Engineer: The target is ribosome-binding factor A from Spirochaetota, with this sequence: MPELRLKKVETLLQQEISIMINTNKVKDPRVSTLISVFRAEVSKDLNYAKIYVSGMVEEEQIEKSVHALNHAAGFIQAMLRKRLRIKKIPRLSFFQDRSIEEGFIINKKIEGLIS

The starting minibinder is: DEDEEETEKLFEEFEELLEELAKVTSLDAASELYAELDDIAMKIIKVLKRRFKKAKKSKNAKKKIKKILKEYKKLKMLKFLQNLIFTAIYLANQ

Structure prediction before any mutation:
Amino acid sequence: MPELRLKKVETLLQQEISIMINTNKVKDPRVSTLISVFRAEVSKDLNYAKIYVSGMVEEEQIEKSVHALNHAAGFIQAMLRKRLRIKKIPRLSFFQDRSIEEGFIINKKIEGLIS
Amino acid sequence: DEDEEETEKLFEEFEELLEELAKVTSLDAASELYAELDDIAMKIIKVLKRRFKKAKKSKNAKKKIKKILKEYKKLKMLKFLQNLIFTAIYLANQ
């Protein structure tokens, strides 16, 4: 089933990329080792993956880490190719998970209306 | 309501499996638990999105949205812990 294959790839990407980050394999001081992959979305053709990161650090540090991870995307893809025995490793784009930030903005508007 | 109860049950299941992951020493067993935890996380996200859509239309939208955001923050923290625990198991097996 294509859905099961995509899910397996998404899980592997979450595991392997989080390990690389937490064990400092990305060798860039802008990448905090206190972040990890929250969710991965892989395209149906396996050509692209969106990697959403979050962590226990300030938003500024997450943003710096995301920029650095995108600069390292080719390196990370190559490392995944060596570690994983799957035919196709998608091209990676990294994002800060903003679902919480969007909701936080809405919550602040509601609080303002009460005051 | 049913979606709030489902959310609570899914978080309990996630936390129980996370505790089990923390006890595992085998990388194969850890990989299986990791995948199960991801399945539950996806279910939580789906229920939270459904609740968010309903909450936007309700009388108590502010309270409901605030609760949903707190639950999503909790999931974010639990997923981070999942990754740290898995990394620790990975390192122990090197």

All structures and effects here come from a prediction model, so real binding may differ.

What happens with Asp1Ser, Leu69Phe and Tyr90Asp in the binder?

Analyst: Predicted affinity increases, making this variant the incumbent. In the binder's third helix, Phe69 reaches the target's Glu101 and Phe104, where leucine made no lasting contact. Asp90 keeps tyrosine's contact with target Ile19 but loses its hydrogen bond to Arg83, and position 1 stays off the interface. The new ring plausibly helps, though the substitutions aren't separated.

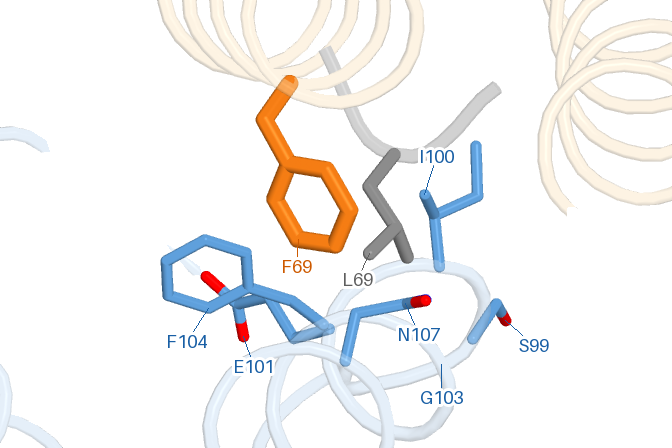
Leu69Phe near target Glu101 and Phe104, with the old side chain gray, the new one orange and target residues blue. Throughout, dashed lines are the polar contacts of just the one model drawn; the discussion ignores those that don't recur across predictions.

Engineer: And Phe52Leu, in the second helix?

Analyst: It is predicted to be advantageous and is carried forward. Phenylalanine lay against the target's Gly103 and Asn107, whereas leucine meets Phe104, perhaps a better hydrophobic partner. Binder Phe69 gives up Phe104, while Lys49 gains a hydrogen bond to the backbone of target Ser99.

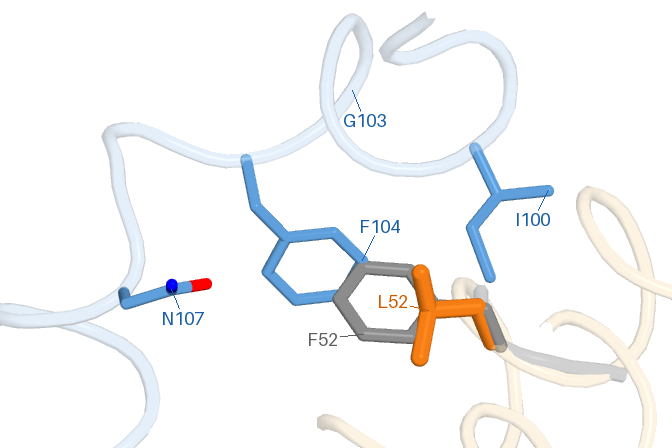
Phe52Leu beside target Gly103, Phe104 and Asn107.

Engineer: What about Phe69Met with Lys79Phe, both in the third helix?

Analyst: That scores far below the incumbent. Methionine trades the target's Ile100 and Glu101 for Phe104, while position 79 rests on target Phe38 either way. Binder Tyr72 also loses its hydrogen bond to the target's Ser99 backbone. Either substitution could be responsible.

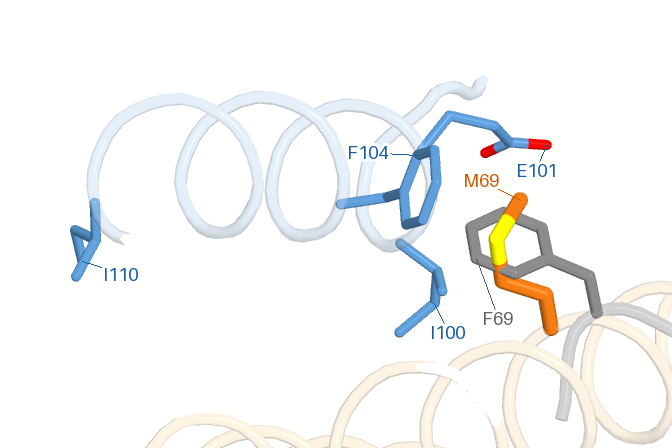
Phe69Met with target Ile100, Glu101 and Phe104.

Engineer: How does Tyr34Arg fare in the second helix?

Analyst: Predicted affinity decreases sharply. Tyrosine spans Thr11, Gln14 and Gln15 on a target helix, but arginine keeps only Gln15. A broad ring probably covers this polar surface better than a flexible, charged chain.

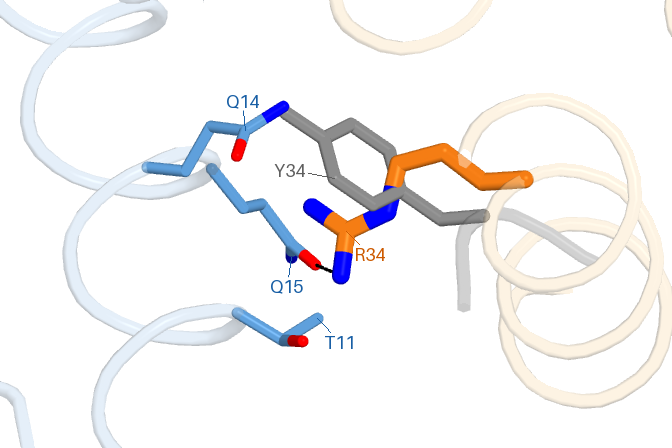
Tyr34Arg against target Thr11, Gln14 and Gln15.

Engineer: And Tyr34Val with Ile45Ala, in the same helix?

Analyst: The variant is much less likely to bind, by the model, which cannot place it reliably. Its contacts are therefore unknown. Both side chains shrink, presumably sacrificing Tyr34's coverage and Ile45's fit against target Phe38, Ser99 and Ile100.

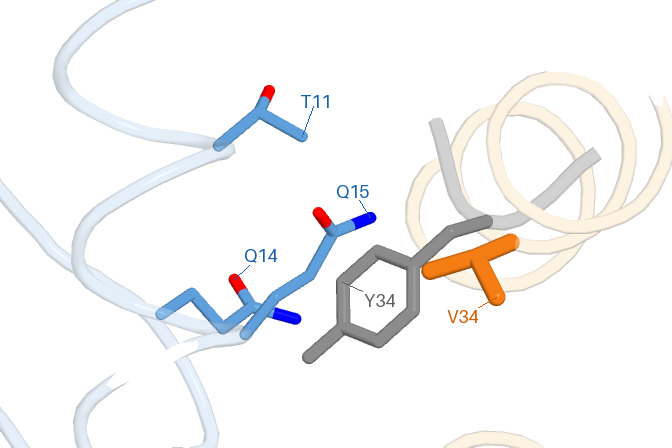
Tyr34Val with target Thr11, Gln14 and Gln15.

Engineer: What do Leu52Phe and Phe86Asp do together?

Analyst: They are predicted to be very damaging. The binder docks differently, with position 52 leaving target Phe104 for Asn22, Thr33 and Leu34. In the third helix, Phe86 covered the target's Gln15 and Ile19, but aspartate finds no stable partner. Phe52 was present in earlier designs, so I suspect the charge replacing a ring beside Ile19.

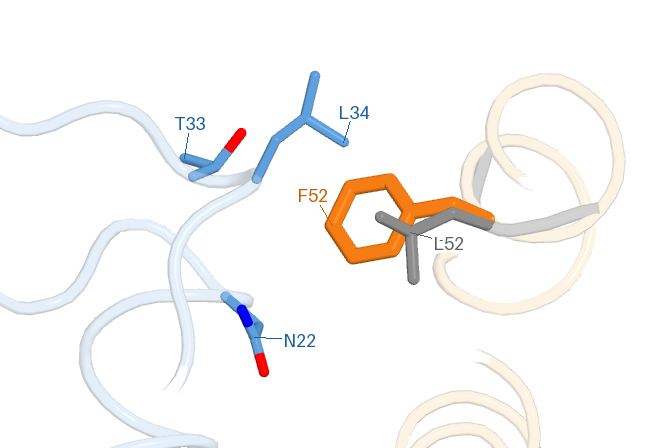
Leu52Phe with target Asn22, Thr33 and Leu34.

Engineer: How about Leu48Tyr in the second helix and Leu84Phe in the third?

Analyst: This variant is predicted to bind more weakly. Tyr48 presses on target Ile100, which leucine only grazed, but Phe84 largely loses leucine's contact with Asn22. Hydrogen bonds to the target's Ser99 backbone and Ser18 vanish, although others form. The bulkier rings may disturb the fit.

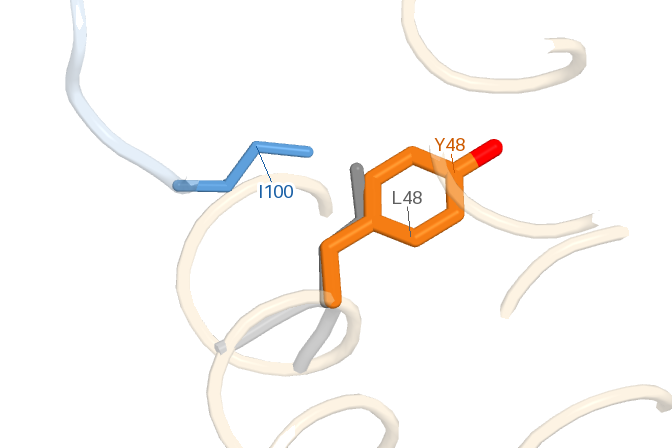
Leu48Tyr next to target Ile100.

Engineer: What is the effect of Asp39Glu, Tyr72Leu and Leu84Glu?

Analyst: Predicted affinity decreases steeply, and the binder adopts another orientation. Position 39, in the second helix, loses its salt bridge to target Lys7. Tyr72 hydrogen-bonded to the target's loop at Asp97 and Ser99, which leucine's side chain cannot do; Leu72 lands on Phe38, Gly55 and Met56 instead. Glu84 leaves target Asn22 for Phe104 and Lys108. No single substitution can be blamed.

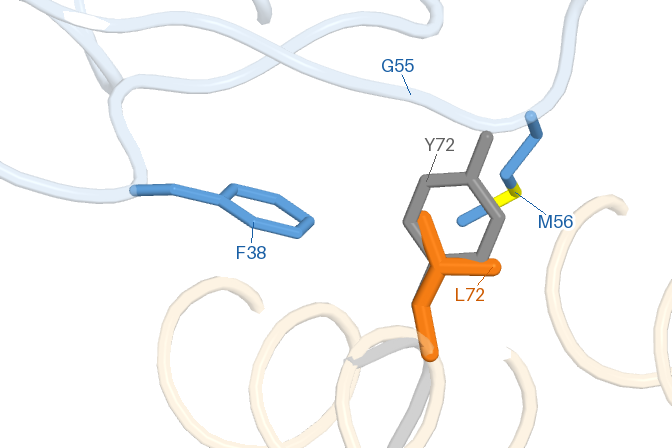
Tyr72Leu with target Phe38, Gly55 and Met56.

Engineer: And Phe69Arg alone?

Analyst: It scores below the incumbent. Like methionine, arginine leaves the target's Ile100 and Glu101 for Phe104, forming no salt bridge with that glutamate. This spot seems to suit a rigid ring better than a flexible chain.

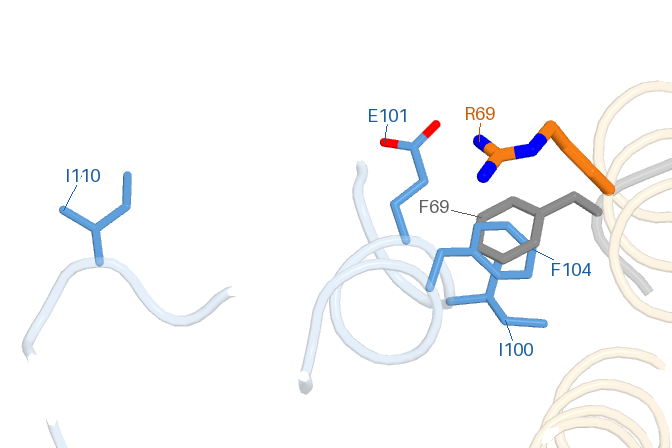
Phe69Arg near target Ile100, Glu101 and Phe104.

Engineer: What about Tyr34Ile with Phe86Leu?

Analyst: The pair is predicted to bind far more weakly. The binder shifts, and neither new side chain stays in touch with the target, whereas the rings covered Thr11, Gln14, Gln15 and Ile19 between them. Hydrophobic character alone appears insufficient; reach and shape probably matter.

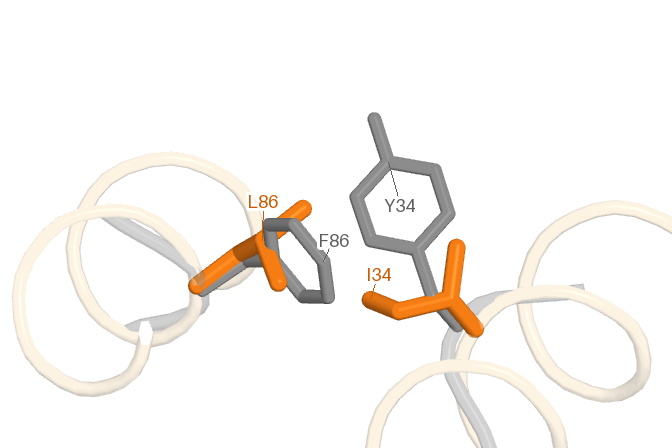
The binder's Tyr34Ile and Phe86Leu substitutions.

Engineer: How does Asp38Arg do in the second helix?

Analyst: By the model, it is far less likely to bind. Aspartate hydrogen-bonded to target Gln14, while arginine has no lasting contact and the binder sits differently. A long, positive side chain may be unwelcome near the target's Lys7.

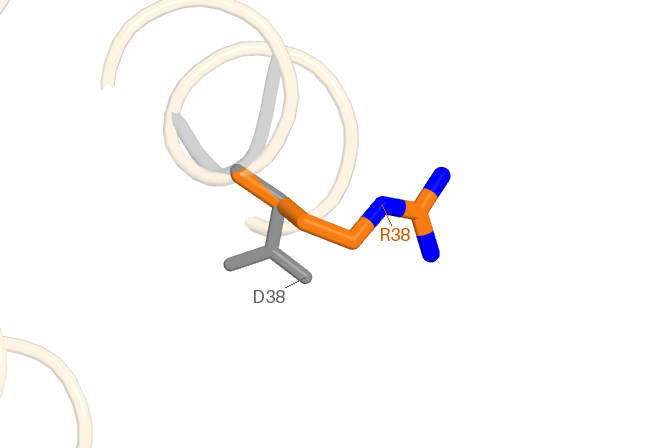
The binder's Asp38Arg substitution.

Engineer: And Ala35Thr, Leu48Tyr and Asn83Tyr?

Analyst: They score far below the incumbent, with no trustworthy arrangement of the complex. Ala35 made no regular contact and Leu48 only brushed target Ile100. Asn83, in the third helix, hydrogen-bonded to the target's Ser18, Ser36 and Val37 backbone. Replacing that compact amide with a bulky ring is my main suspect, though it isn't isolated.

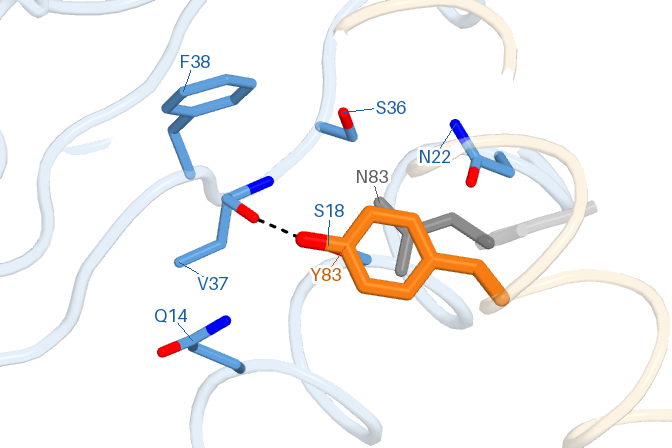
Asn83Tyr among target Ser18, Ser36 and Val37.

Engineer: What does Lys79Ile do?

Analyst: Predicted affinity decreases. Both side chains lie against target Phe38, so that contact doesn't explain it. Elsewhere, binder Asp38 loses its hydrogen bond to target Gln14, and Lys49 its bond to the Ser99 backbone. Lysine's flexibility and polar tip may suit these surroundings better.

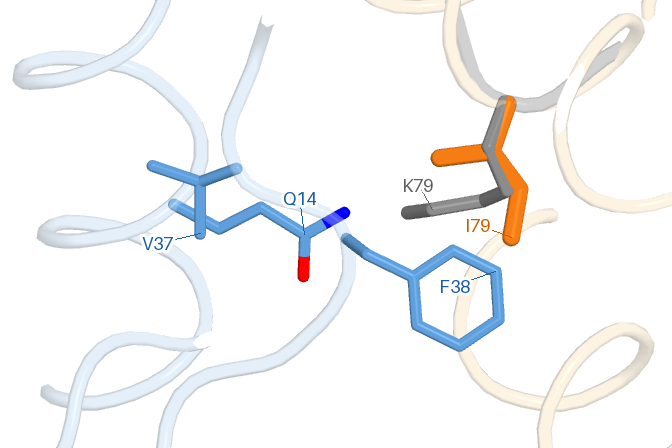
Lys79Ile beside target Gln14, Val37 and Phe38.

Engineer: How about Ser31Asp and Ala41Asn, both in the second helix?

Analyst: The variant is predicted to bind more tightly and becomes the incumbent. Asp31 hydrogen-bonds to target Gln15, which serine only skimmed. Asn41 bonds to the backbone of target Phe38, where alanine offered no contact. Binder Asp38 gains a salt bridge to target Lys7, although Leu52 leaves Phe104. Short polar side chains seem to suit these exposed partners, but the credit can't be divided.

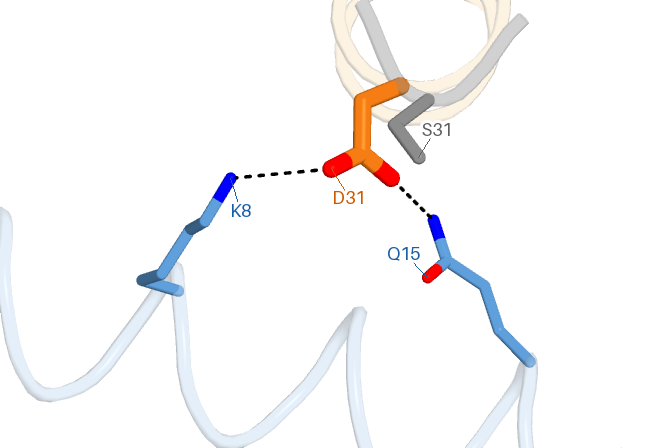
Ser31Asp near target Lys8 and Gln15.

Engineer: And Lys49Ser, Phe86Lys and Thr87Ser?

Analyst: Together they are predicted to be severely damaging. Ser49 loses lysine's contact with target Ser99. Lys86 keeps the target's Gln15 but not Ile19, and Ser87 only brushes Ile19, where threonine was seated. Uncovering that hydrophobic residue is a plausible cause.

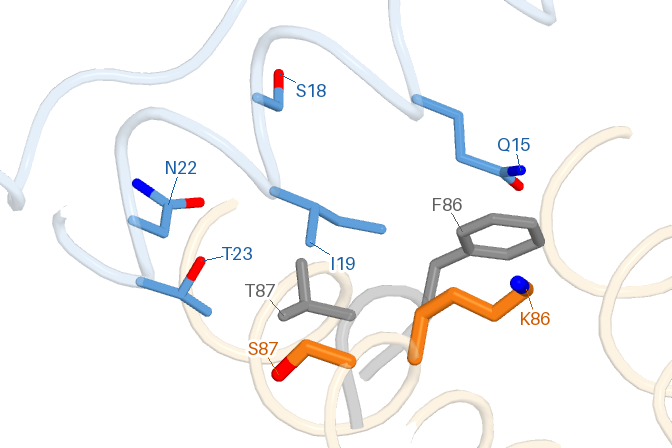
Thr87Ser and Phe86Lys with target Gln15, Ile19 and Thr23.

Engineer: What happens with Asp31Ser and Asp90Tyr?

Analyst: They are predicted to be tolerated, scoring about level with the incumbent, which stays. Serine also hydrogen-bonds to target Gln15 here. Tyr90 keeps Ile19, replaces aspartate's salt bridge to target Arg83 with a hydrogen bond, and removes a negative charge near Glu16. Neither aspartate looks essential, though opposing effects could cancel.

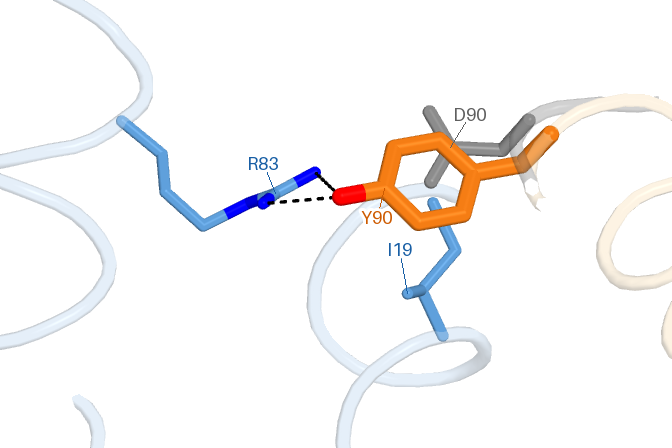
Asp90Tyr beside target Ile19 and Arg83.

Engineer: Which design is best overall?

Analyst: The one carrying Asp1Ser, Ser31Asp, Ala41Asn, Phe52Leu, Leu69Phe and Tyr90Asp. It scores far above the start, with a confidently modelled interface. Its sequence is: SEDEEETEKLFEEFEELLEELAKVTSLDAADELYAELDDINMKIIKVLKRRLKKAKKSKNAKKKIKKIFKEYKKLKMLKFLQNLIFTAIDLANQ

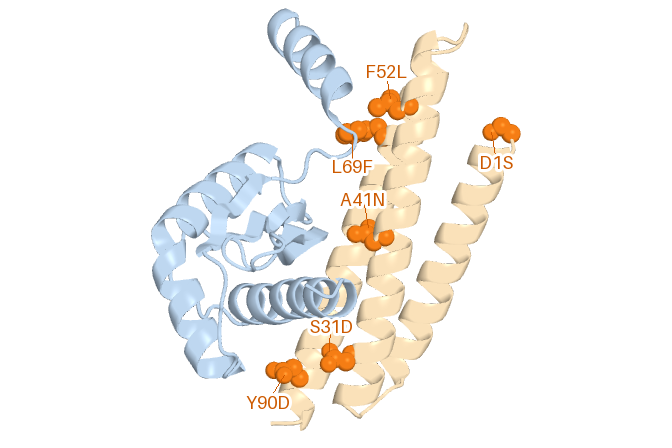
The final complex, with the target pale blue, the binder pale orange and side chains that differ from the start as orange spheres.

Engineer: What does this target want from a binder?

Analyst: The predictions favor aromatic rings at binder positions 34, 69, 72 and 86. Tyr34 covers the target's Thr11, Gln14 and Gln15, Phe69 meets Glu101 and Phe104, Tyr72 bonds to the loop at Asp97 and Ser99, and Phe86 covers Ile19. Binder Ile45, Leu75 and Lys79 surround target Phe38, and leucine is preferred to phenylalanine at position 52.

They also favor short polar side chains: binder Asp38 and Asp39 facing target Lys7, Asn41 at the Phe38 backbone, and Asn83 between Ser18 and Ser36. Positions 31 and 90 look more permissive. The evidence for positions 39, 41, 45, 72, 83 and 86 comes from combined substitutions, and Leu75 was never varied.

By the model, a design should avoid arginine at 34, 38 or 69 and isoleucine at 79, and probably also smaller or charged replacements for those rings and added bulk at 83.